# Designing a minibinder against a PadR domain

A tyrosine projected from one of the target's helices, with aliphatic side chains nearby and arginines on the neighbouring strands. The target was a PadR N-terminal domain-containing transcription regulator from Micrococcales, and the binder was a helical miniprotein of 68 residues. All structures and binding outcomes described here were computed, not measured.

Target sequence: MREPVFWILTALTQGRQHGYAIIQDASRLSGGAVVLPVTTLYASLERLEKEGLVRADGDEVVSGRVRRYFALTPAGESRLVLEADRLEAKVFTVRSQLSLRPALILGGIA

Starting binder: SNEAKKLRKKAKKDLAEAKGAEEFMDIIFYYKEEGREMLKKLPKDSEEYKEIKSLFDFLDEAQLELMQ

This is the structural model for those sequences.
Amino acid sequence: MREPVFWILTALTQGRQHGYAIIQDASRLSGGAVVLPVTTLYASLERLEKEGLVRADGDEVVSGRVRRYFALTPAGESRLVLEADRLEAKVFTVRSQLSLRPALILGGIA
Amino acid sequence: SNEAKKLRKKAKKDLAEAKGAEEFMDIIFYYKEEGREMLKKLPKDSEEYKEIKSLFDFLDEAQLELMQ
Repeated sequence: MREPVFWILTALTQGRQHGYAIIQDASRLSGGAVVLPVTTLYASLERLEKEGLVRADGDEVVSGRVRRYFALTPAGESRLVLEADRLEAKVFTVRSQLSLRPALILGGIA
Repeated sequence: SNEAKKLRKKAKKDLAEAKGAEEFMDIIFYYKEEGREMLKKLPKDSEEYKEIKSLFDFLDEAQLELMQ
């Protein structure tokens, strides 16, 4: 999964969001690593809709302008959970490998 | 062509009158969505298609300027 896609999906886990909120949350949740231009966000959302991972979820009129909302689908949630499990397995593997090094293990009493 | 140029002119006016960052971004999203709907109906090498892509460039520059 590409990193911008990961944070877009993560931004939608707490409910539907409009585009600017997705940009703000992707930046906040990624610790500033992901800053999305509007054009990139729309291209990503269009692709995610075609893949069935995100859907349009209503509109709101704010100051005379339409805000379009997007929501995570059940398939999108499952895909995000699968990716989170993959990342967790990687972390576990790295920590297990580092714990096998003799220098770290020999710190005990003999 | 004339519709794309009208849309760009409206976007420029609305952005100039925006009151704060949140309204400014709402305007950008609105005009990007309007432009995307128009692009769906246009041949990729038409003059109006090119005018809409130019509008997107203008809106991206406006977003970048706000974020600085």

Each round made substitutions in the current lead, the best binder up to that point, and was judged against it. Only improvements were carried forward.

## The target helix around Y42 and the loop before it

Round 1 made R36->M in binder helix 2. The starting design could not be placed reliably on the target, so the arginine had no contacts to describe. On this prediction, the substitution would make binding stronger, and it was kept. Binder M36 lay against target Y42. A flexible, nonpolar side chain probably suited that ring, and removing a positive charge may have eased the approach to an arginine-rich site.

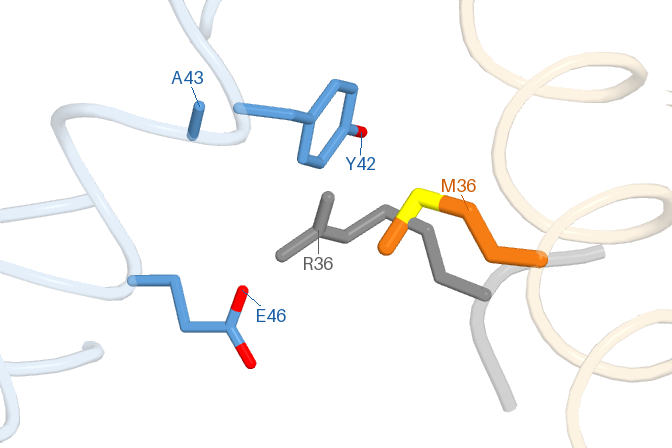
R36->M near target Y42, A43 and E46, with the old side chain in gray, the new one in orange and target residues in blue. The close-ups each come from a single predicted structure, whose polar contacts are dashed; the description keeps to bonds found in a majority of the models.

Round 2 made K32->F, one turn earlier on the same helix. The lysine had rested against target V38, T39 and Y42 and hydrogen-bonded to T39. In terms of predicted binding, this was an improvement, and it became the current lead. Phenylalanine touched the same residues without the hydrogen bond, while binder D60 gained packing against target T39. An aromatic ring likely covered this largely nonpolar patch better than a charged chain had.

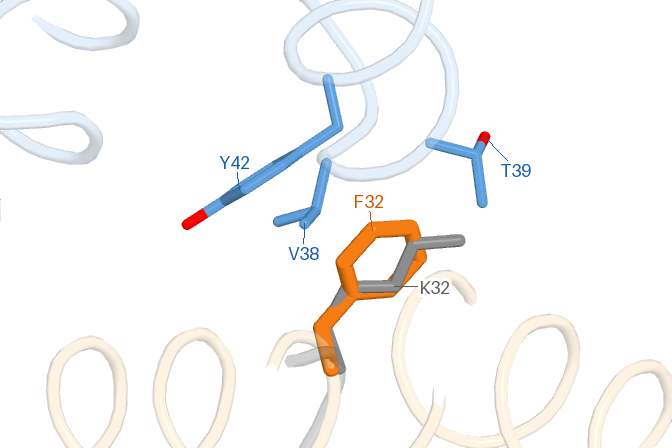
K32->F beside target V38, T39 and Y42.

Round 3 made Q63->A in binder helix 3, where glutamine had hydrogen-bonded to the backbone of target L36 and V38 and leaned on P37. Computed binding afterwards was tentatively unchanged, so Q63 stayed. Alanine only grazed target V38, and contacts from binder I28 to target V38 and binder M67 to target V35 disappeared. The glutamine's hydrogen bonds may have earned little more than the bonds to water they replaced.

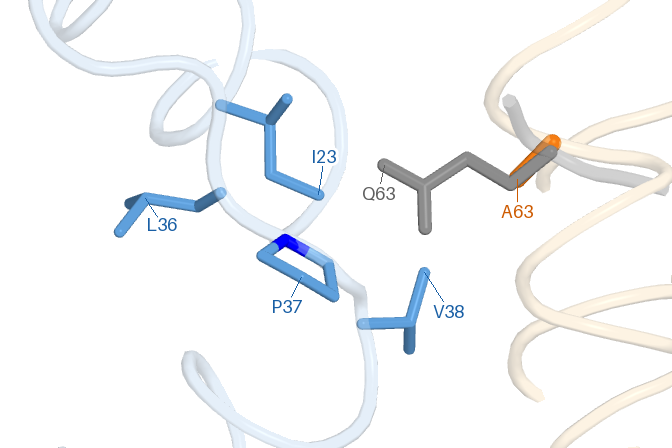
Q63->A with target I23, L36, P37 and V38.

## The strand arginines and the neighbouring pocket

Round 4 made D26->P in binder helix 2, replacing an aspartate that had formed a salt bridge with target R67. The prediction was for far weaker binding, and the current lead stood. Proline touched target R65 instead, while binder E23 lost its salt bridge to R65 and binder E33 its packing on target R68. Besides lacking a charge, proline has no backbone amide hydrogen, so it may have distorted the helix and displaced those neighbours.

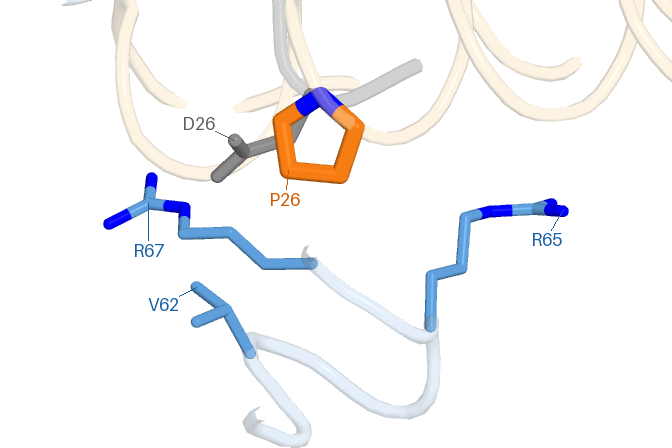
D26->P near target V62, R65 and R67.

Round 5 combined E23->V and F29->H. Binder E23 had paired with target R65, and binder F29 had occupied a pocket formed by target G19, Y20, I23, V38, L41 and Y42. For modelled binding, the pair was a step backward and was dropped. Valine found no lasting partner. Histidine hydrogen-bonded to target Y42 but no longer reached V38 or L41. Elsewhere, binder E37 gained a salt bridge to target R68, and binder E22 lost its bridge to target R67. Poorer pocket filling and lost charge pairing were both plausible causes, but the substitutions could not be judged separately.

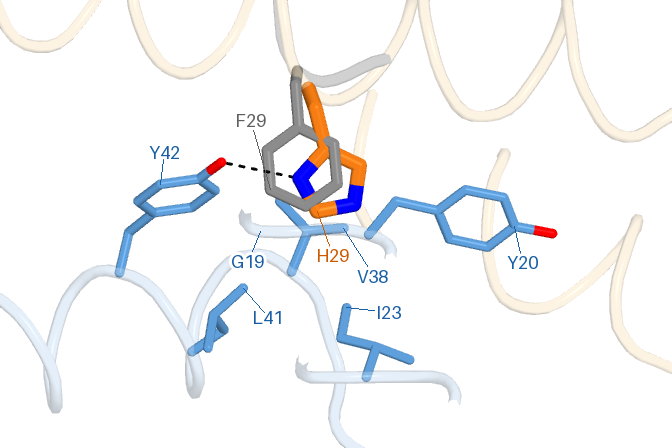
F29->H among target G19, Y20, I23, V38, L41 and Y42.

## The start of the target helix at V38 and T39

Round 6 made D60->H in binder helix 3. The aspartate had hydrogen-bonded to the backbone of target V38 and T39 and to the T39 side chain, against which it also packed. Predicted binding fell sharply, and the substitution was discarded. Histidine rested on target P37 with none of those hydrogen bonds, and binder M67 parted from target V35. The first turn of a helix exposes amide groups and carries a partial positive charge, which a compact carboxylate probably matched much better than a ring did.

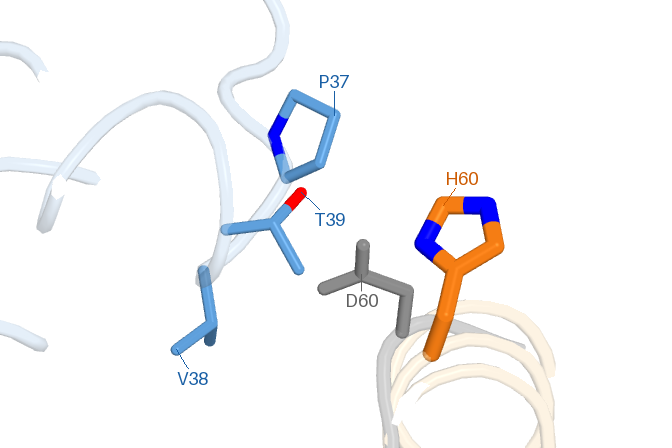
D60->H beside target P37, V38 and T39.

Round 7 made D60->N, replacing that same partner of target V38 and T39 with a neutral residue of similar size. On this prediction, binding would be weaker, so aspartate remained. Asparagine still touched and hydrogen-bonded to target T39, but the backbone bonds were gone. Together, the histidine and asparagine results suggested that the charged group's hold on the target backbone mattered, and that similar shape was not enough.

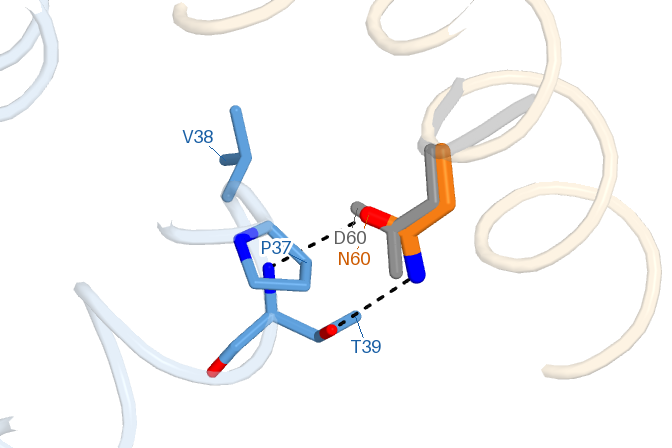
D60->N with target P37, V38 and T39.

## Along binder helix 2

Round 8 made E22->R, where the glutamate had formed a salt bridge with target R67. In terms of computed binding, this was a large step backward, and it was not kept. The new arginine sat close to target R67, and binder M67 lost touch with target V35. Turning an attraction into a repulsion was the likely cause.

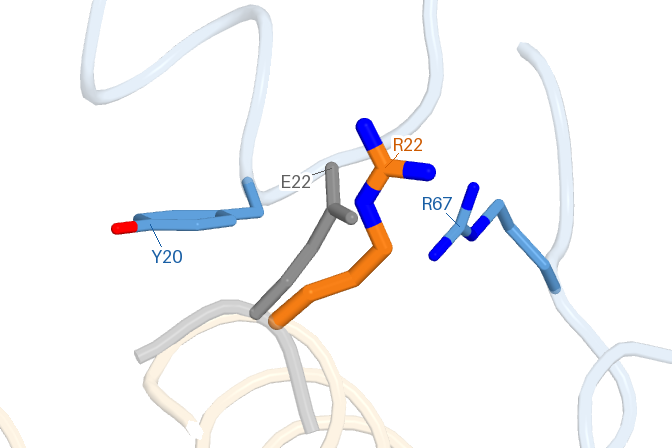
E22->R near target Y20 and R67.

Round 9 made F32->Y, adding a hydroxyl to the ring that had covered target V38, T39 and Y42. Expected binding was about the same, and the current lead retained phenylalanine. Tyrosine stayed against target T39 and Y42, though not V38. The aromatic ring seemed to be the useful feature, with no evident benefit from the hydroxyl.

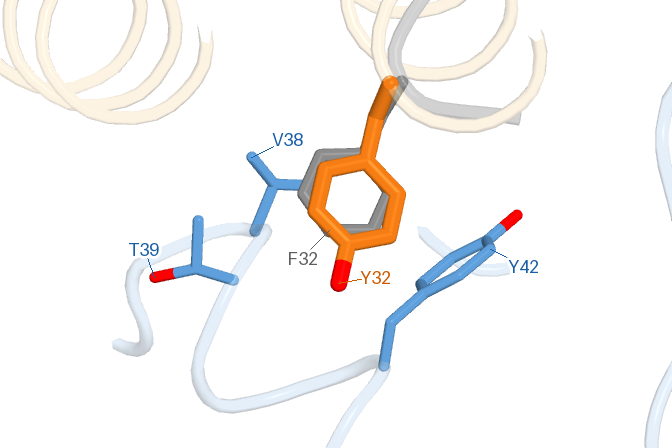
F32->Y beside target V38, T39 and Y42.

Round 10 made D26->E, lengthening an acid that had paired with target R67. The calculation indicated weaker binding, and D26 stayed. Glutamate preserved the salt bridge and also lay along target R67, but binder E33 stopped packing against target R68. The extra methylene may have shifted the helix against the strands. As with proline, a change here was accompanied by a loss farther along, and keeping the charge did not suffice.

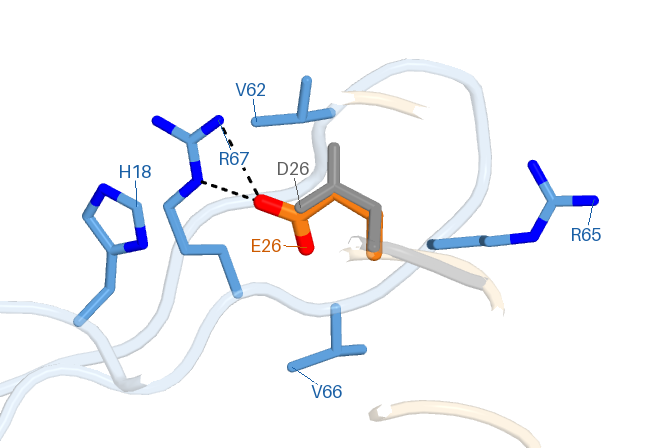
D26->E with target H18, V62, R65, V66 and R67.

## The rim of the interface

Round 11 made E61->K in binder helix 3, at a position with no persistent contact to the target. For predicted binding, it was neither a gain nor a loss, and it was not adopted. Lysine found no regular partner either. The charge reversal was presumably tolerated because this side chain lay clear of the target, despite directly following binder D60.

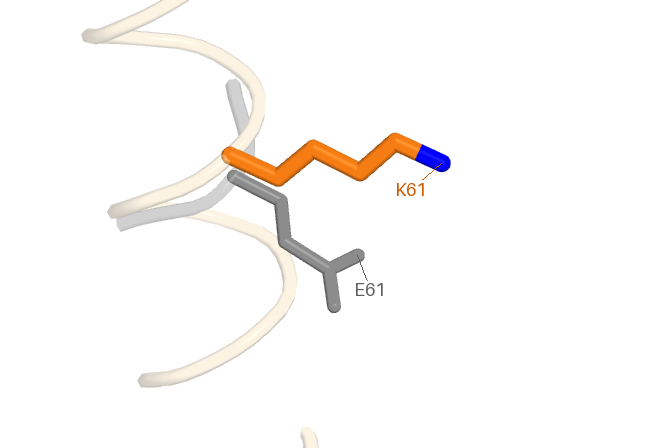
E61->K, with no target residue near enough to be drawn.

Round 12 made E22->K, again replacing the glutamate paired with target R67. Modelled binding was tentatively reduced, leaving the current lead in place. Lysine made no sustained contact with the target. Both basic replacements therefore forfeited the salt bridge, but only arginine held its charge near target R67, which may explain its heavier penalty.

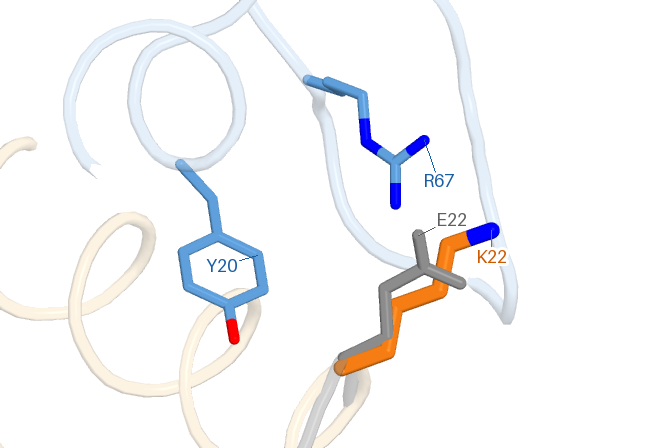
E22->K near target Y20 and R67.

Round 13 made M67->R near the end of binder helix 3, where methionine had nestled against target I23 and V35. On this prediction, the substitution would weaken binding, and it was set aside. The arginine still reached target V35 but lost I23. These aliphatic side chains offered nothing to pair with a charge, so they probably favored a nonpolar neighbour.

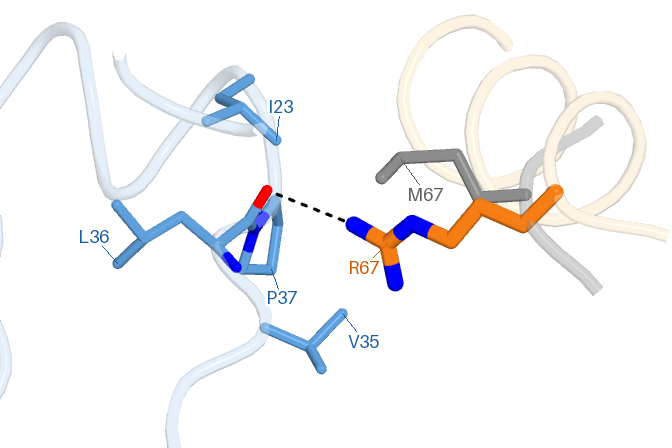
M67->R beside target I23, V35, L36 and P37.

## The pocket and its flanking strands and loop

Round 14 made F29->Y, at the ring enclosed by target G19, Y20, I23, V38, L41 and Y42. In terms of expected binding, it was a step backward, and phenylalanine was retained. Tyrosine touched only target Y42 and R68, and binder E33 lost its packing on R68. The pocket apparently had no room or partner for the hydroxyl. The same chemical change had been tolerated at binder position 32, which was probably less confined.

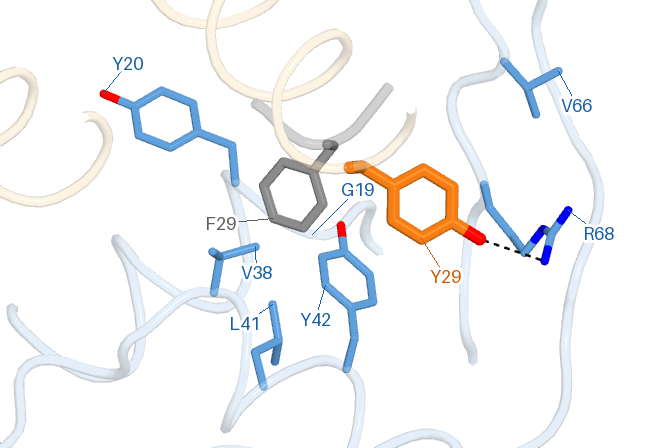
F29->Y with target G19, Y20, V38, L41, Y42 and R68.

Round 15 made D14->N in binder helix 1, neutralizing an aspartate that had formed a salt bridge with target R65. Computed binding was essentially unchanged, so D14 remained. Asparagine merely brushed target R65, and binder D60 picked up contact with target P37. This bridge seemed dispensable, perhaps because binder E23 also paired with that arginine.

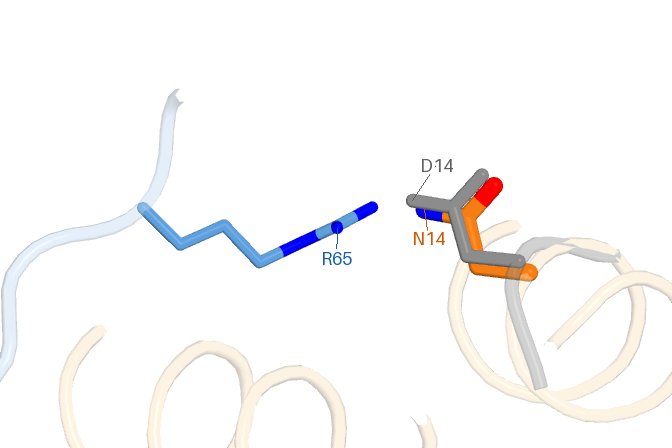
D14->N beside target R65.

Round 16 combined Y30->H and E33->D in binder helix 2. The tyrosine had leaned on target R65. The glutamate had packed against target Y42 and R68, with a hydrogen bond to the former and a salt bridge to the latter. The pair was predicted to make binding stronger, and both entered the current lead. Histidine still met target R65, and aspartate kept both polar interactions without the packing, while binder I28 lost contact with target V38. The contacts did not explain the gain. A shorter acid might have cost less flexibility on binding, but neither substitution was tested alone.

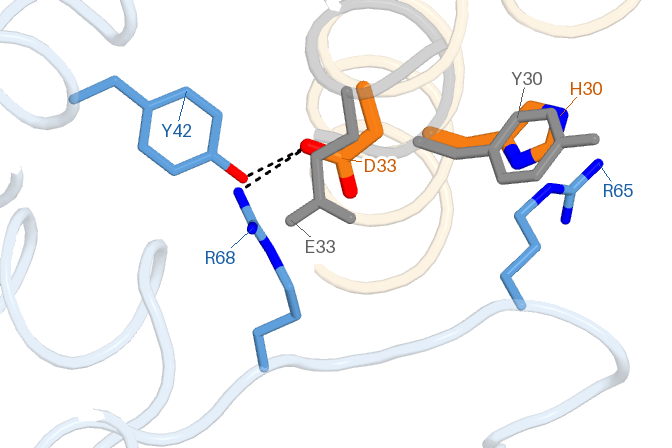
Y30->H and E33->D with target Y42, R65 and R68.

Round 17 made Q63->V, replacing the glutamine that had touched target P37 and bonded to the backbone of L36 and V38. In terms of predicted binding, this was neither a gain nor a loss, and Q63 stayed. Valine made only glancing contact with target V38, while binder D60 gained contact with target P37. Like alanine, it suggested that the glutamine's hydrogen bonds contributed little overall.

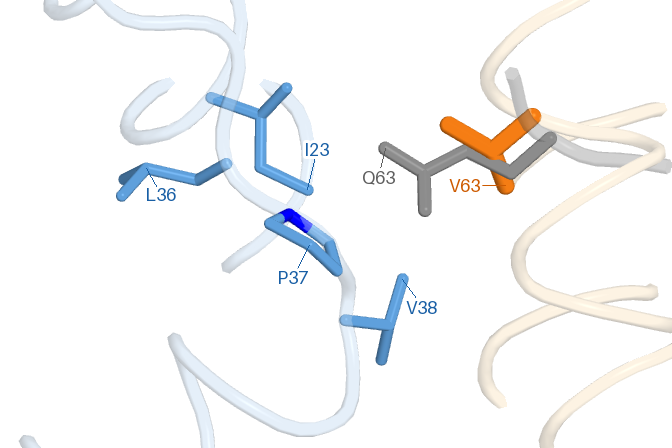
Q63->V near target I23, L36, P37 and V38.

## The interface as a whole

The best design carried R36->M, K32->F, Y30->H and E33->D. Its predicted binding was far better than that of the start, and its interface was modelled with confidence.

Final binder: SNEAKKLRKKAKKDLAEAKGAEEFMDIIFHYFDEGMEMLKKLPKDSEEYKEIKSLFDFLDEAQLELMQ

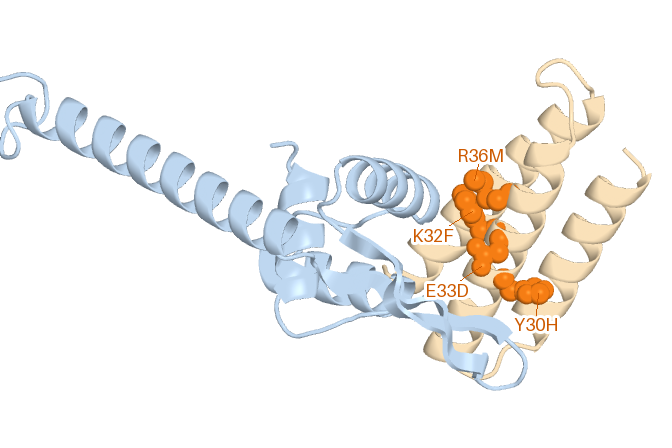
The final complex, with the target in pale blue, the binder in pale orange and side chains that differ from the start as orange spheres.

The predictions favored a nonpolar centre on binder helix 2. Phenylalanine at position 29 filled the pocket between target Y20 and Y42, and an aromatic ring at 32, either F or Y, covered target T39 and Y42. Methionine was preferred to arginine at binder 67, beside target I23 and V35, and also at binder 36, although M36 was not among the final contacts.

Around that centre, the predictions favored well-placed acids. Binder D60 held the start of the target helix, and binder E22 and D26 paired with target R67. Binder D33 linked target Y42 and R68, and was favored in combination with binder H30. Binder positions 14, 61 and 63 tolerated the replacements tried.

The changes to avoid, on these predictions, were a positive charge at binder 22 or 67, proline or a longer acid at 26, a more polar ring at 29, and loss of the carboxylate at 60.